# Shaping a minibinder for a PemK/MazF toxin

A tryptophan sits on a strand of the target, a type II toxin-antitoxin system PemK/MazF family toxin from Luteibacter. Together with a second strand, several loops and a helix, it formed the site for a 77-residue minibinder. All structures and binding outcomes described here came from computation rather than measurement.

Target sequence: MGLRSRIRPGMVLVCEFPPQDQIRTGEMTKVRPVVVVNRRMSSRPGLVNVIPISMTPPRVLAPWHVAVPATAMPAGWREKPGTRWAKCDMVATVSIERLRASTRHSRVPVSFVTPETLCAIRTALGYLFEIV

Starting binder: MKPSVSILLILNLRVTAKIVLDNGEADKPILRQLLKQSVVAYKKFKKENKKGKESKSVTKDFKRIKKTLKKRLRKNQ

Structure prediction before any mutation:
């Protein structure tokens, strides 16, 4: 039973974004934790929408920036002090093949944000898309 | 009926503010912006929501968050 069949909203996974030399200005790069924001889409089952998490504070705080508890991070990503920011203005559609749990051992549970945090992220996306 | 933008904003700012304060965030520009935006959103929330039980809960949380943010900004100067 692989990670792909278990993708759910609120999961926090590690995403392998493209290397620097294969992206355009402003695109996300490198390996980062992400929050999955939707279940698998029947129209595009190999793709999922994710929100990158960064420890760099937003320069200008906007409604689409949501703090995430360090305890929601994957194993190995929790130890550095500082605020984790879900930057919903960087929402991206990625191949599920780019997503990994923090470890390859099947026994370690996948991390999730709390329902409160997921709700805040979804509201922030609503702000970004002018639904709210 | 949809909640107004100001109600959704103050509720989201509350989530972020609690986490930022729990983390002991030291980045002054973020703390200042969070305080400023919370004050603005709270004033609009109060105009739109004068008498509800939820208004009392939001007011209590806002006053505590504002006090803590101001204190943090004084110590980090």

The binder's first helix ran from the target's Tyr127 and Val132, past Ala120 and Ala67, to that tryptophan, Trp85. A binder loop reached target Thr83, and the second helix lay along the target loop from Pro57 to Leu61. Each step mutated the best binder so far, called the reference, and was compared with it.

## 1. Position 20

Changing valine 20 to threonine weakened the modelled interaction. The valine, in the first helix, had rested against target Trp85, and the variant could not be placed reliably. Since threonine is similar in size, its hydroxyl may have been unwelcome beside the aromatic ring.

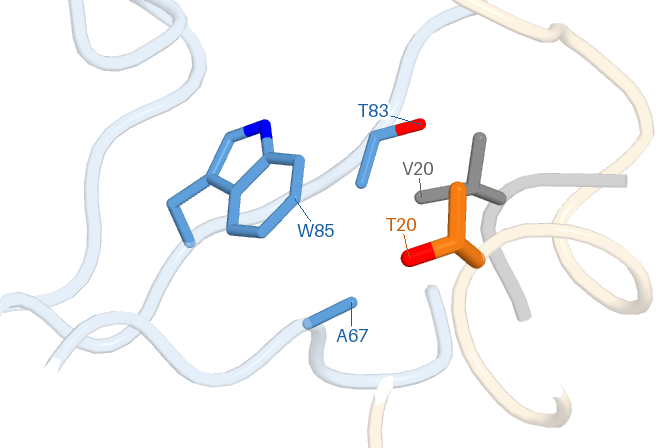
Valine 20 (gray) to threonine (orange), with target Ala67, Thr83 and Trp85 (blue). Here and below, any dashes link polar atoms that lie close in one sampled model; the text goes by what most predictions agree on, which may be fewer bonds.

## 2. Position 5

Valine 5 to arginine scored far above the reference and replaced it. Like valine, arginine touched target Tyr127 and Val132, but it also hydrogen-bonded to the Val132 backbone and, through its own backbone, to Tyr127. Binder Asn23 gained a bond to the backbone of target Gly82. A long side chain with a positive tip plausibly suited the target's C-terminus.

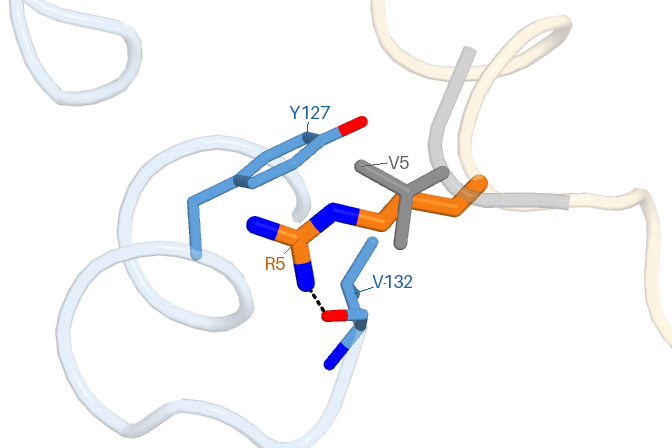
Valine 5 to arginine, with target Tyr127 and Val132.

## 3. Positions 5, 15 and 33

Arginine 5 to valine, valine 15 to tryptophan and glutamine 33 to valine together made the modelled interaction much weaker. No dependable pose emerged. The step undid the arginine gain, added bulk near target Glu116 and Ala120, and removed an amide bonded to the backbone of target Arg59 and Leu61. Any of these could have contributed.

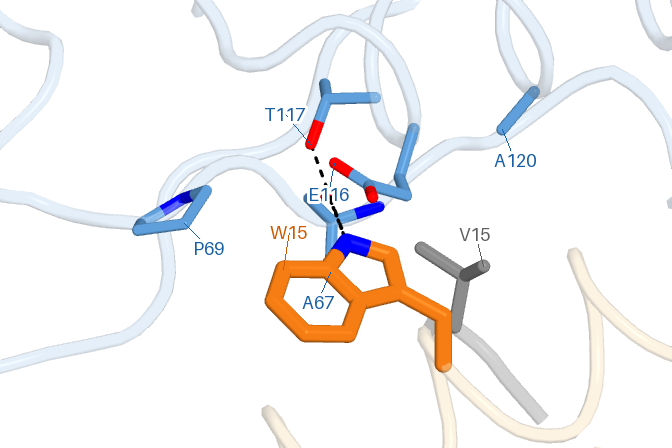
Valine 15 to tryptophan, with target Glu116, Thr117 and Ala120.

## 4. Positions 9, 27 and 30

With leucine 9 to alanine, aspartate 27 to asparagine and isoleucine 30 to phenylalanine, the design scored far below the reference. On the target, the leucine had met Tyr127, the aspartate Pro57, and the isoleucine Pro57, Pro58, Leu61 and Trp85. Phenylalanine may have crowded that nonpolar cluster, but the pose was uncertain and no mutation was isolated.

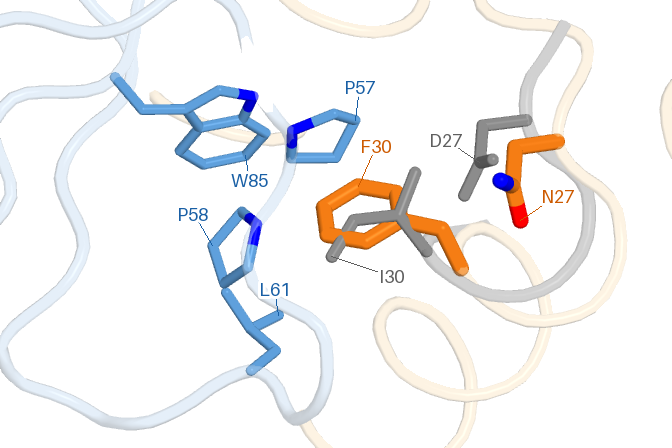
Isoleucine 30 to phenylalanine and aspartate 27 to asparagine, with target Pro57, Pro58, Leu61 and Trp85.

## 5. Position 33

The modelled interaction became much weaker on changing glutamine 33 to arginine. This second-helix residue still touched target Leu61 but lost its hydrogen bonds to the backbone of Arg59 and Leu61. Glutamine can both donate and accept such bonds, whereas arginine's side chain only donates, which may explain the loss.

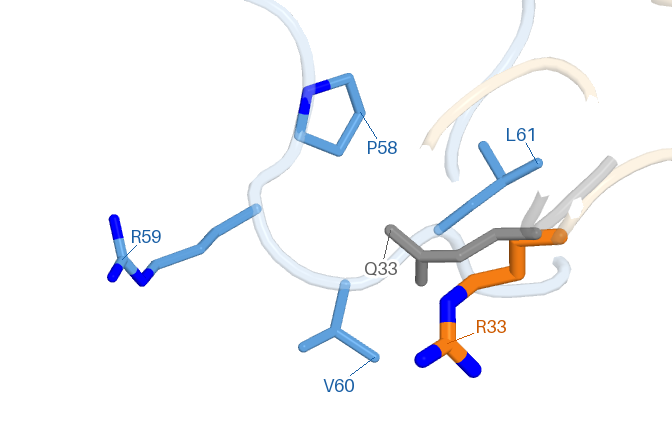
Glutamine 33 to arginine, with target Pro58 through Leu61.

## 6. Position 16

Threonine 16 to asparagine scored level with the reference and was not kept. Asparagine preserved the bond to target Ala67's backbone, added one to that of His65, and traded contact with Trp85 for Val66. Losses elsewhere, including binder Glu25's bond to target Thr83, may have offset the gain.

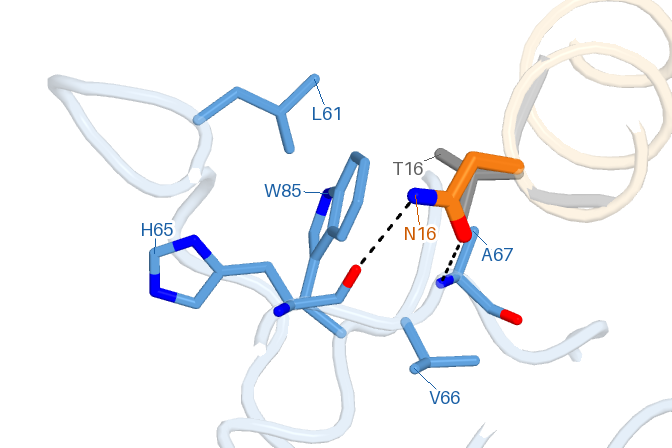
Threonine 16 to asparagine, with target His65, Val66, Ala67 and Trp85.

## 7. Positions 8, 23 and 25

Combining leucine 8 to lysine, asparagine 23 to serine and glutamate 25 to leucine greatly weakened the modelled interaction. The variant had no trustworthy placement. It put a charge where leucine had met target Val132 and replaced the loop residues bonded to target Thr83, so the cause could lie at either end of the interface.

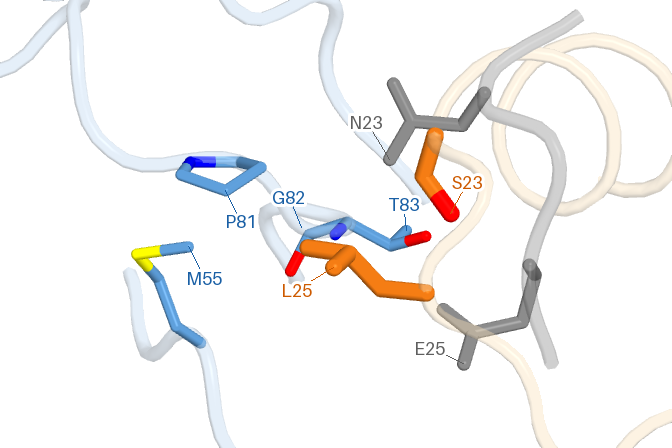
Glutamate 25 to leucine and asparagine 23 to serine, laid onto the earlier design's pose, with target Gly82 and Thr83.

## 8. Positions 8, 25 and 37

Leucine 8 to methionine, glutamate 25 to alanine and glutamine 37 to tyrosine scored far below the reference. Methionine added contact with target Thr123, and tyrosine with target Ala62 and Pro63. However, the glutamate's bond to target Thr83 and the glutamine's to the Leu61 backbone vanished. Broader contact apparently did not compensate.

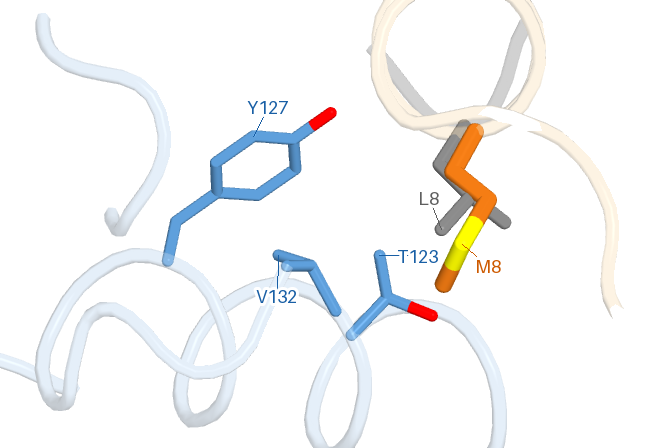
Leucine 8 to methionine, with target Thr123, Tyr127 and Val132.

## 9. Position 5

Mutating arginine 5 to leucine left the modelled interaction much weaker. Leucine stayed against target Tyr127 and Val132 but made none of arginine's hydrogen bonds. As with the original valine, nonpolar contact alone seemed to be worth less here.

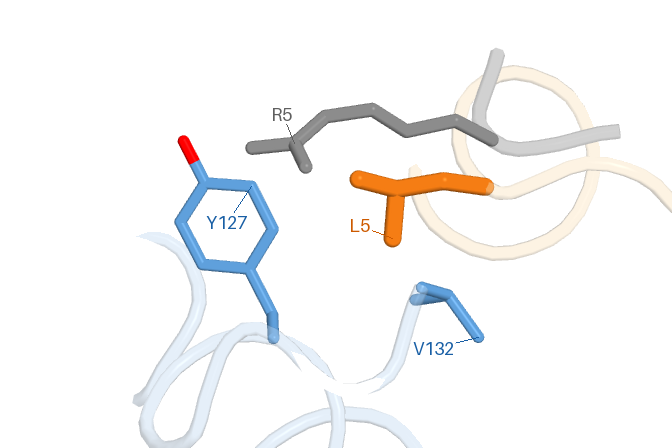
Arginine 5 to leucine, with target Tyr127 and Val132.

## 10. Position 19

Isoleucine 19 to phenylalanine scored far below the reference. The ring kept isoleucine's contacts with target Ala67 and Pro69 but lost Val68, while binder Asn23 lost its bonds to target Gly82 and Thr83. Extra bulk late in the first helix may have nudged the following loop.

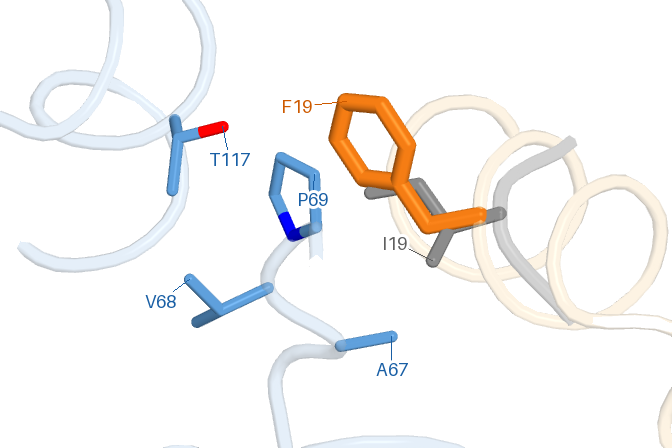
Isoleucine 19 to phenylalanine, with target Ala67, Val68 and Pro69.

## 11. Positions 5, 8 and 19

After arginine 5 to histidine, leucine 8 to isoleucine and isoleucine 19 to glutamate, the modelled interaction was much weaker. Histidine lacked arginine's hydrogen bonds, position 8 shifted from target Val132 to Thr123, and glutamate lay against the target's nonpolar Ala67, Val68 and Pro69. Lost bonds and a poorly accommodated charge were both plausible causes.

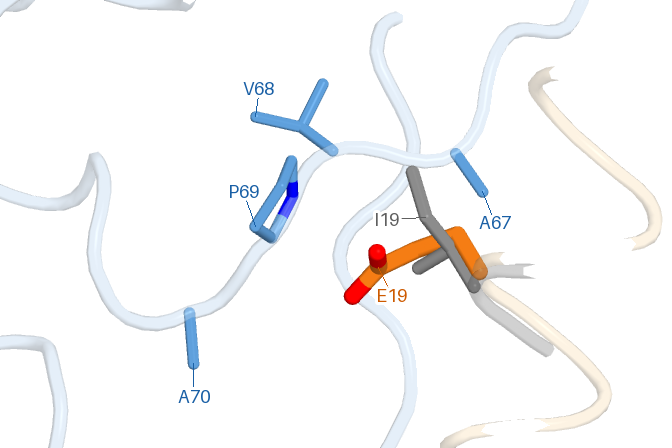
Isoleucine 19 to glutamate, with target Ala67 through Ala70.

## 12. Position 23

Asparagine 23 to lysine scored far below the reference. Asparagine had bonded to target Thr83 and the backbone of Gly82, while the variant's placement was unresolved. A long, charged side chain may have fitted poorly where these loops met.

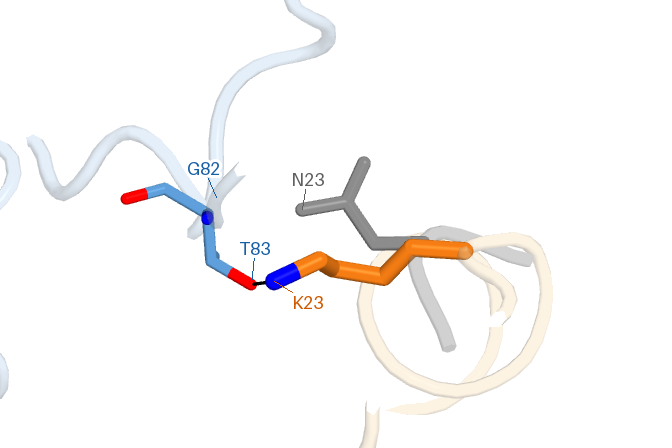
Asparagine 23 to lysine, with target Gly82 and Thr83.

## 13. Position 34

Switching leucine 34 to tyrosine sharply weakened the modelled interaction. The leucine had leaned from the second helix onto target Leu61. A larger ring with a polar tip may have disrupted that pairing, though there was no reliable structure to show it.

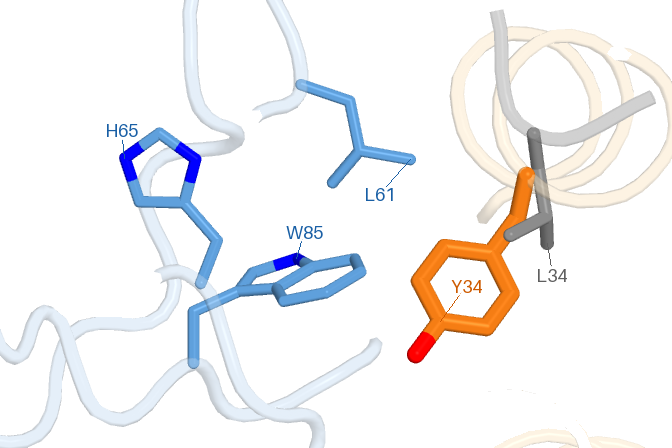
Leucine 34 to tyrosine, with target Leu61, His65 and Trp85.

## 14. Position 20

Valine 20 to isoleucine scored far below the reference. Contact with target Trp85 survived, but binder Asn23, Asp27 and Ile30 lost links to target Gly82, Pro57 and Leu61, respectively. Alongside the threonine result, this suggested a spot sensitive to both size and polarity.

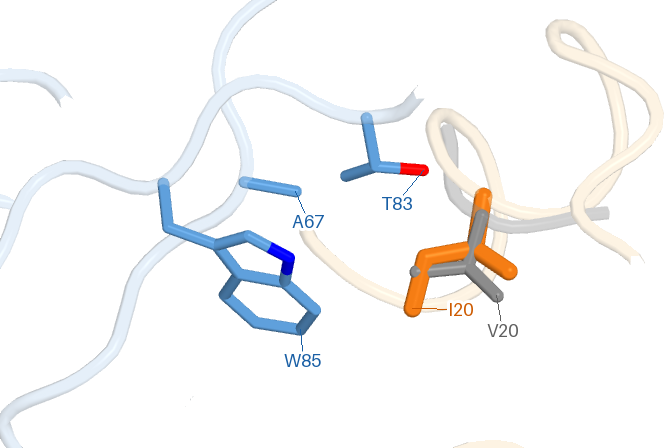
Valine 20 to isoleucine, with target Ala67, Thr83 and Trp85.

## 15. Position 8

On its own, leucine 8 to methionine made the modelled interaction weaker. Methionine retained target Val132 and also reached Thr123, so the contacts did not explain the decline. The larger drop in step 8 probably involved its other mutations.

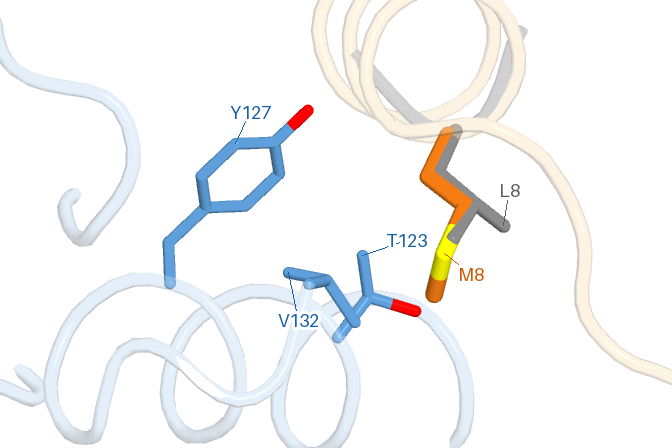
Leucine 8 to methionine, with target Thr123, Tyr127 and Val132.

## 16. Position 15

Valine 15 to histidine strengthened the modelled interaction and was carried forward. Histidine kept contact with target Ala120, exchanged Glu116 for Thr117, and hydrogen-bonded to the Ala67 backbone. Bridging the target's helix and strand apparently outweighed the loss of binder Asn23's bonds to target Gly82 and Thr83.

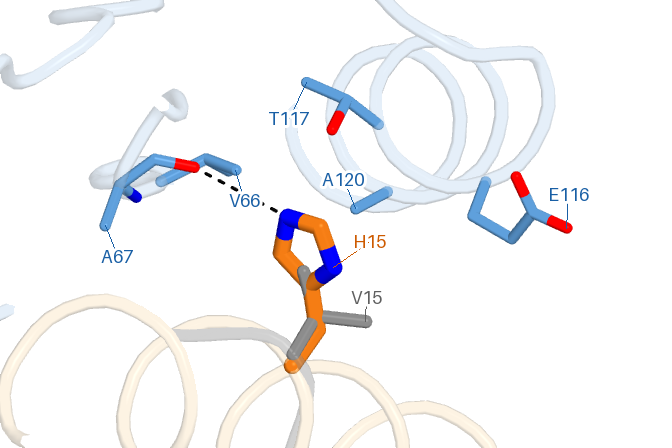
Valine 15 to histidine, with target Ala67, Glu116, Thr117 and Ala120.

## 17. Positions 9, 12 and 16

Together, leucine 9 to alanine, asparagine 12 to valine and threonine 16 to asparagine scored above the reference, and all were kept. Alanine touched target Pro63 as well as Tyr127, though its backbone no longer bonded to the latter. Valine gave up a bond to target Ala120's backbone and settled against Thr123 and Ala124. The new asparagine bonded to the backbone of target His65 as well as Ala67.

Binder Arg5 also rearranged, trading its earlier bonds for one to target Tyr127's backbone and reaching Glu130. Trimming positions 9 and 12 may have seated the helix better, but no single mutation could be credited, and Asn16 alone had been neutral in step 6.

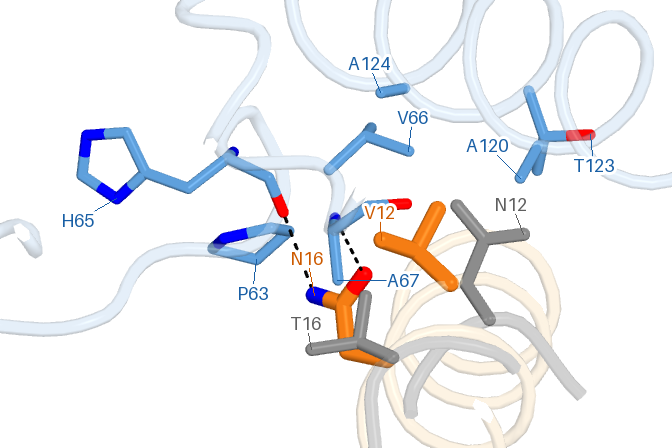
Threonine 16 to asparagine and asparagine 12 to valine, with target His65, Ala67, Thr123 and Ala124.

## 18. Position 33

In this new background, glutamine 33 to arginine scored below the reference. Arginine touched target Arg59 and Leu61 without bonding to their backbone, and binder Gln37 lost its bond to Leu61 too. As in step 5, the target loop seemed to prefer an amide.

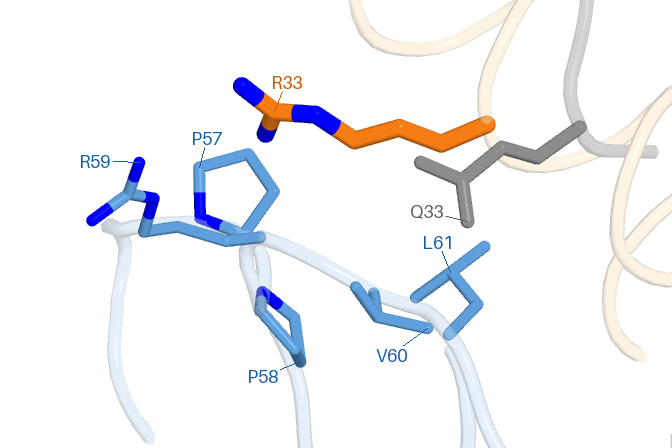
Glutamine 33 to arginine, with target Pro57 through Leu61.

## 19. Position 19

Isoleucine 19 to valine left the modelled interaction essentially unchanged, and the reference stayed. Both residues touched target Ala67 and Pro69, suggesting that isoleucine's extra carbon added little.

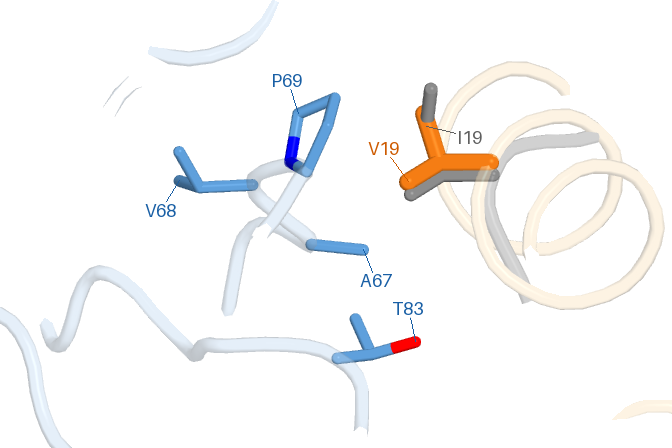
Isoleucine 19 to valine, with target Ala67, Val68 and Pro69.

## The final design

The best design came from step 17 and scored far above the start, with a confidently predicted interface. It carried Arg5, Ala9, Val12, His15 and Asn16, all in the first helix.

Final binder: MKPSRSILAILVLRHNAKIVLDNGEADKPILRQLLKQSVVAYKKFKKENKKGKESKSVTKDFKRIKKTLKKRLRKNQ

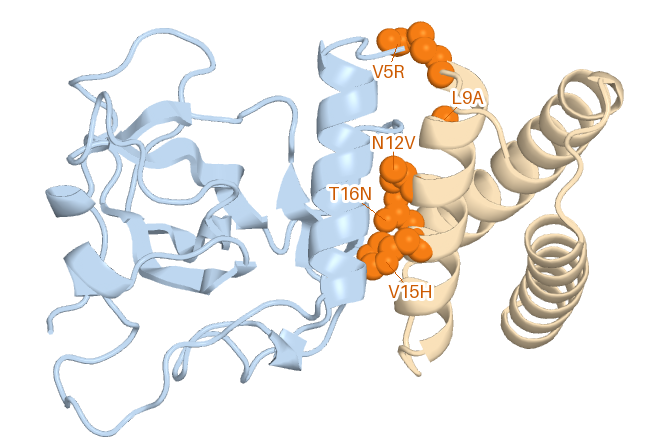
The final complex, with the target pale blue, the binder pale orange and side chains that differ from the start as orange spheres.

## What this target wants

The predictions favored hydrogen bonds to the target's backbone, surrounded by compact nonpolar contacts. The clearest gain was arginine at binder position 5, beside target Tyr127 and Val132, where valine and leucine scored far lower. Histidine at 15 helped, apparently by reaching target Ala67. Asparagine at 16 bonded to the same strand, but scored higher only in company with alanine at 9 and valine at 12. Glutamine at 33 suited the backbone around target Leu61, as Gln37 may also have done.

For nonpolar contact, the predictions favored valine at binder position 20 against target Trp85, isoleucine or valine at 19 against target Ala67 and Pro69, and leucines at 8 and 34. They argued against aromatic rings at 19 and 34, methionine at 8, lysine at 23, arginine at 33, and even a little added bulk or polarity at 20.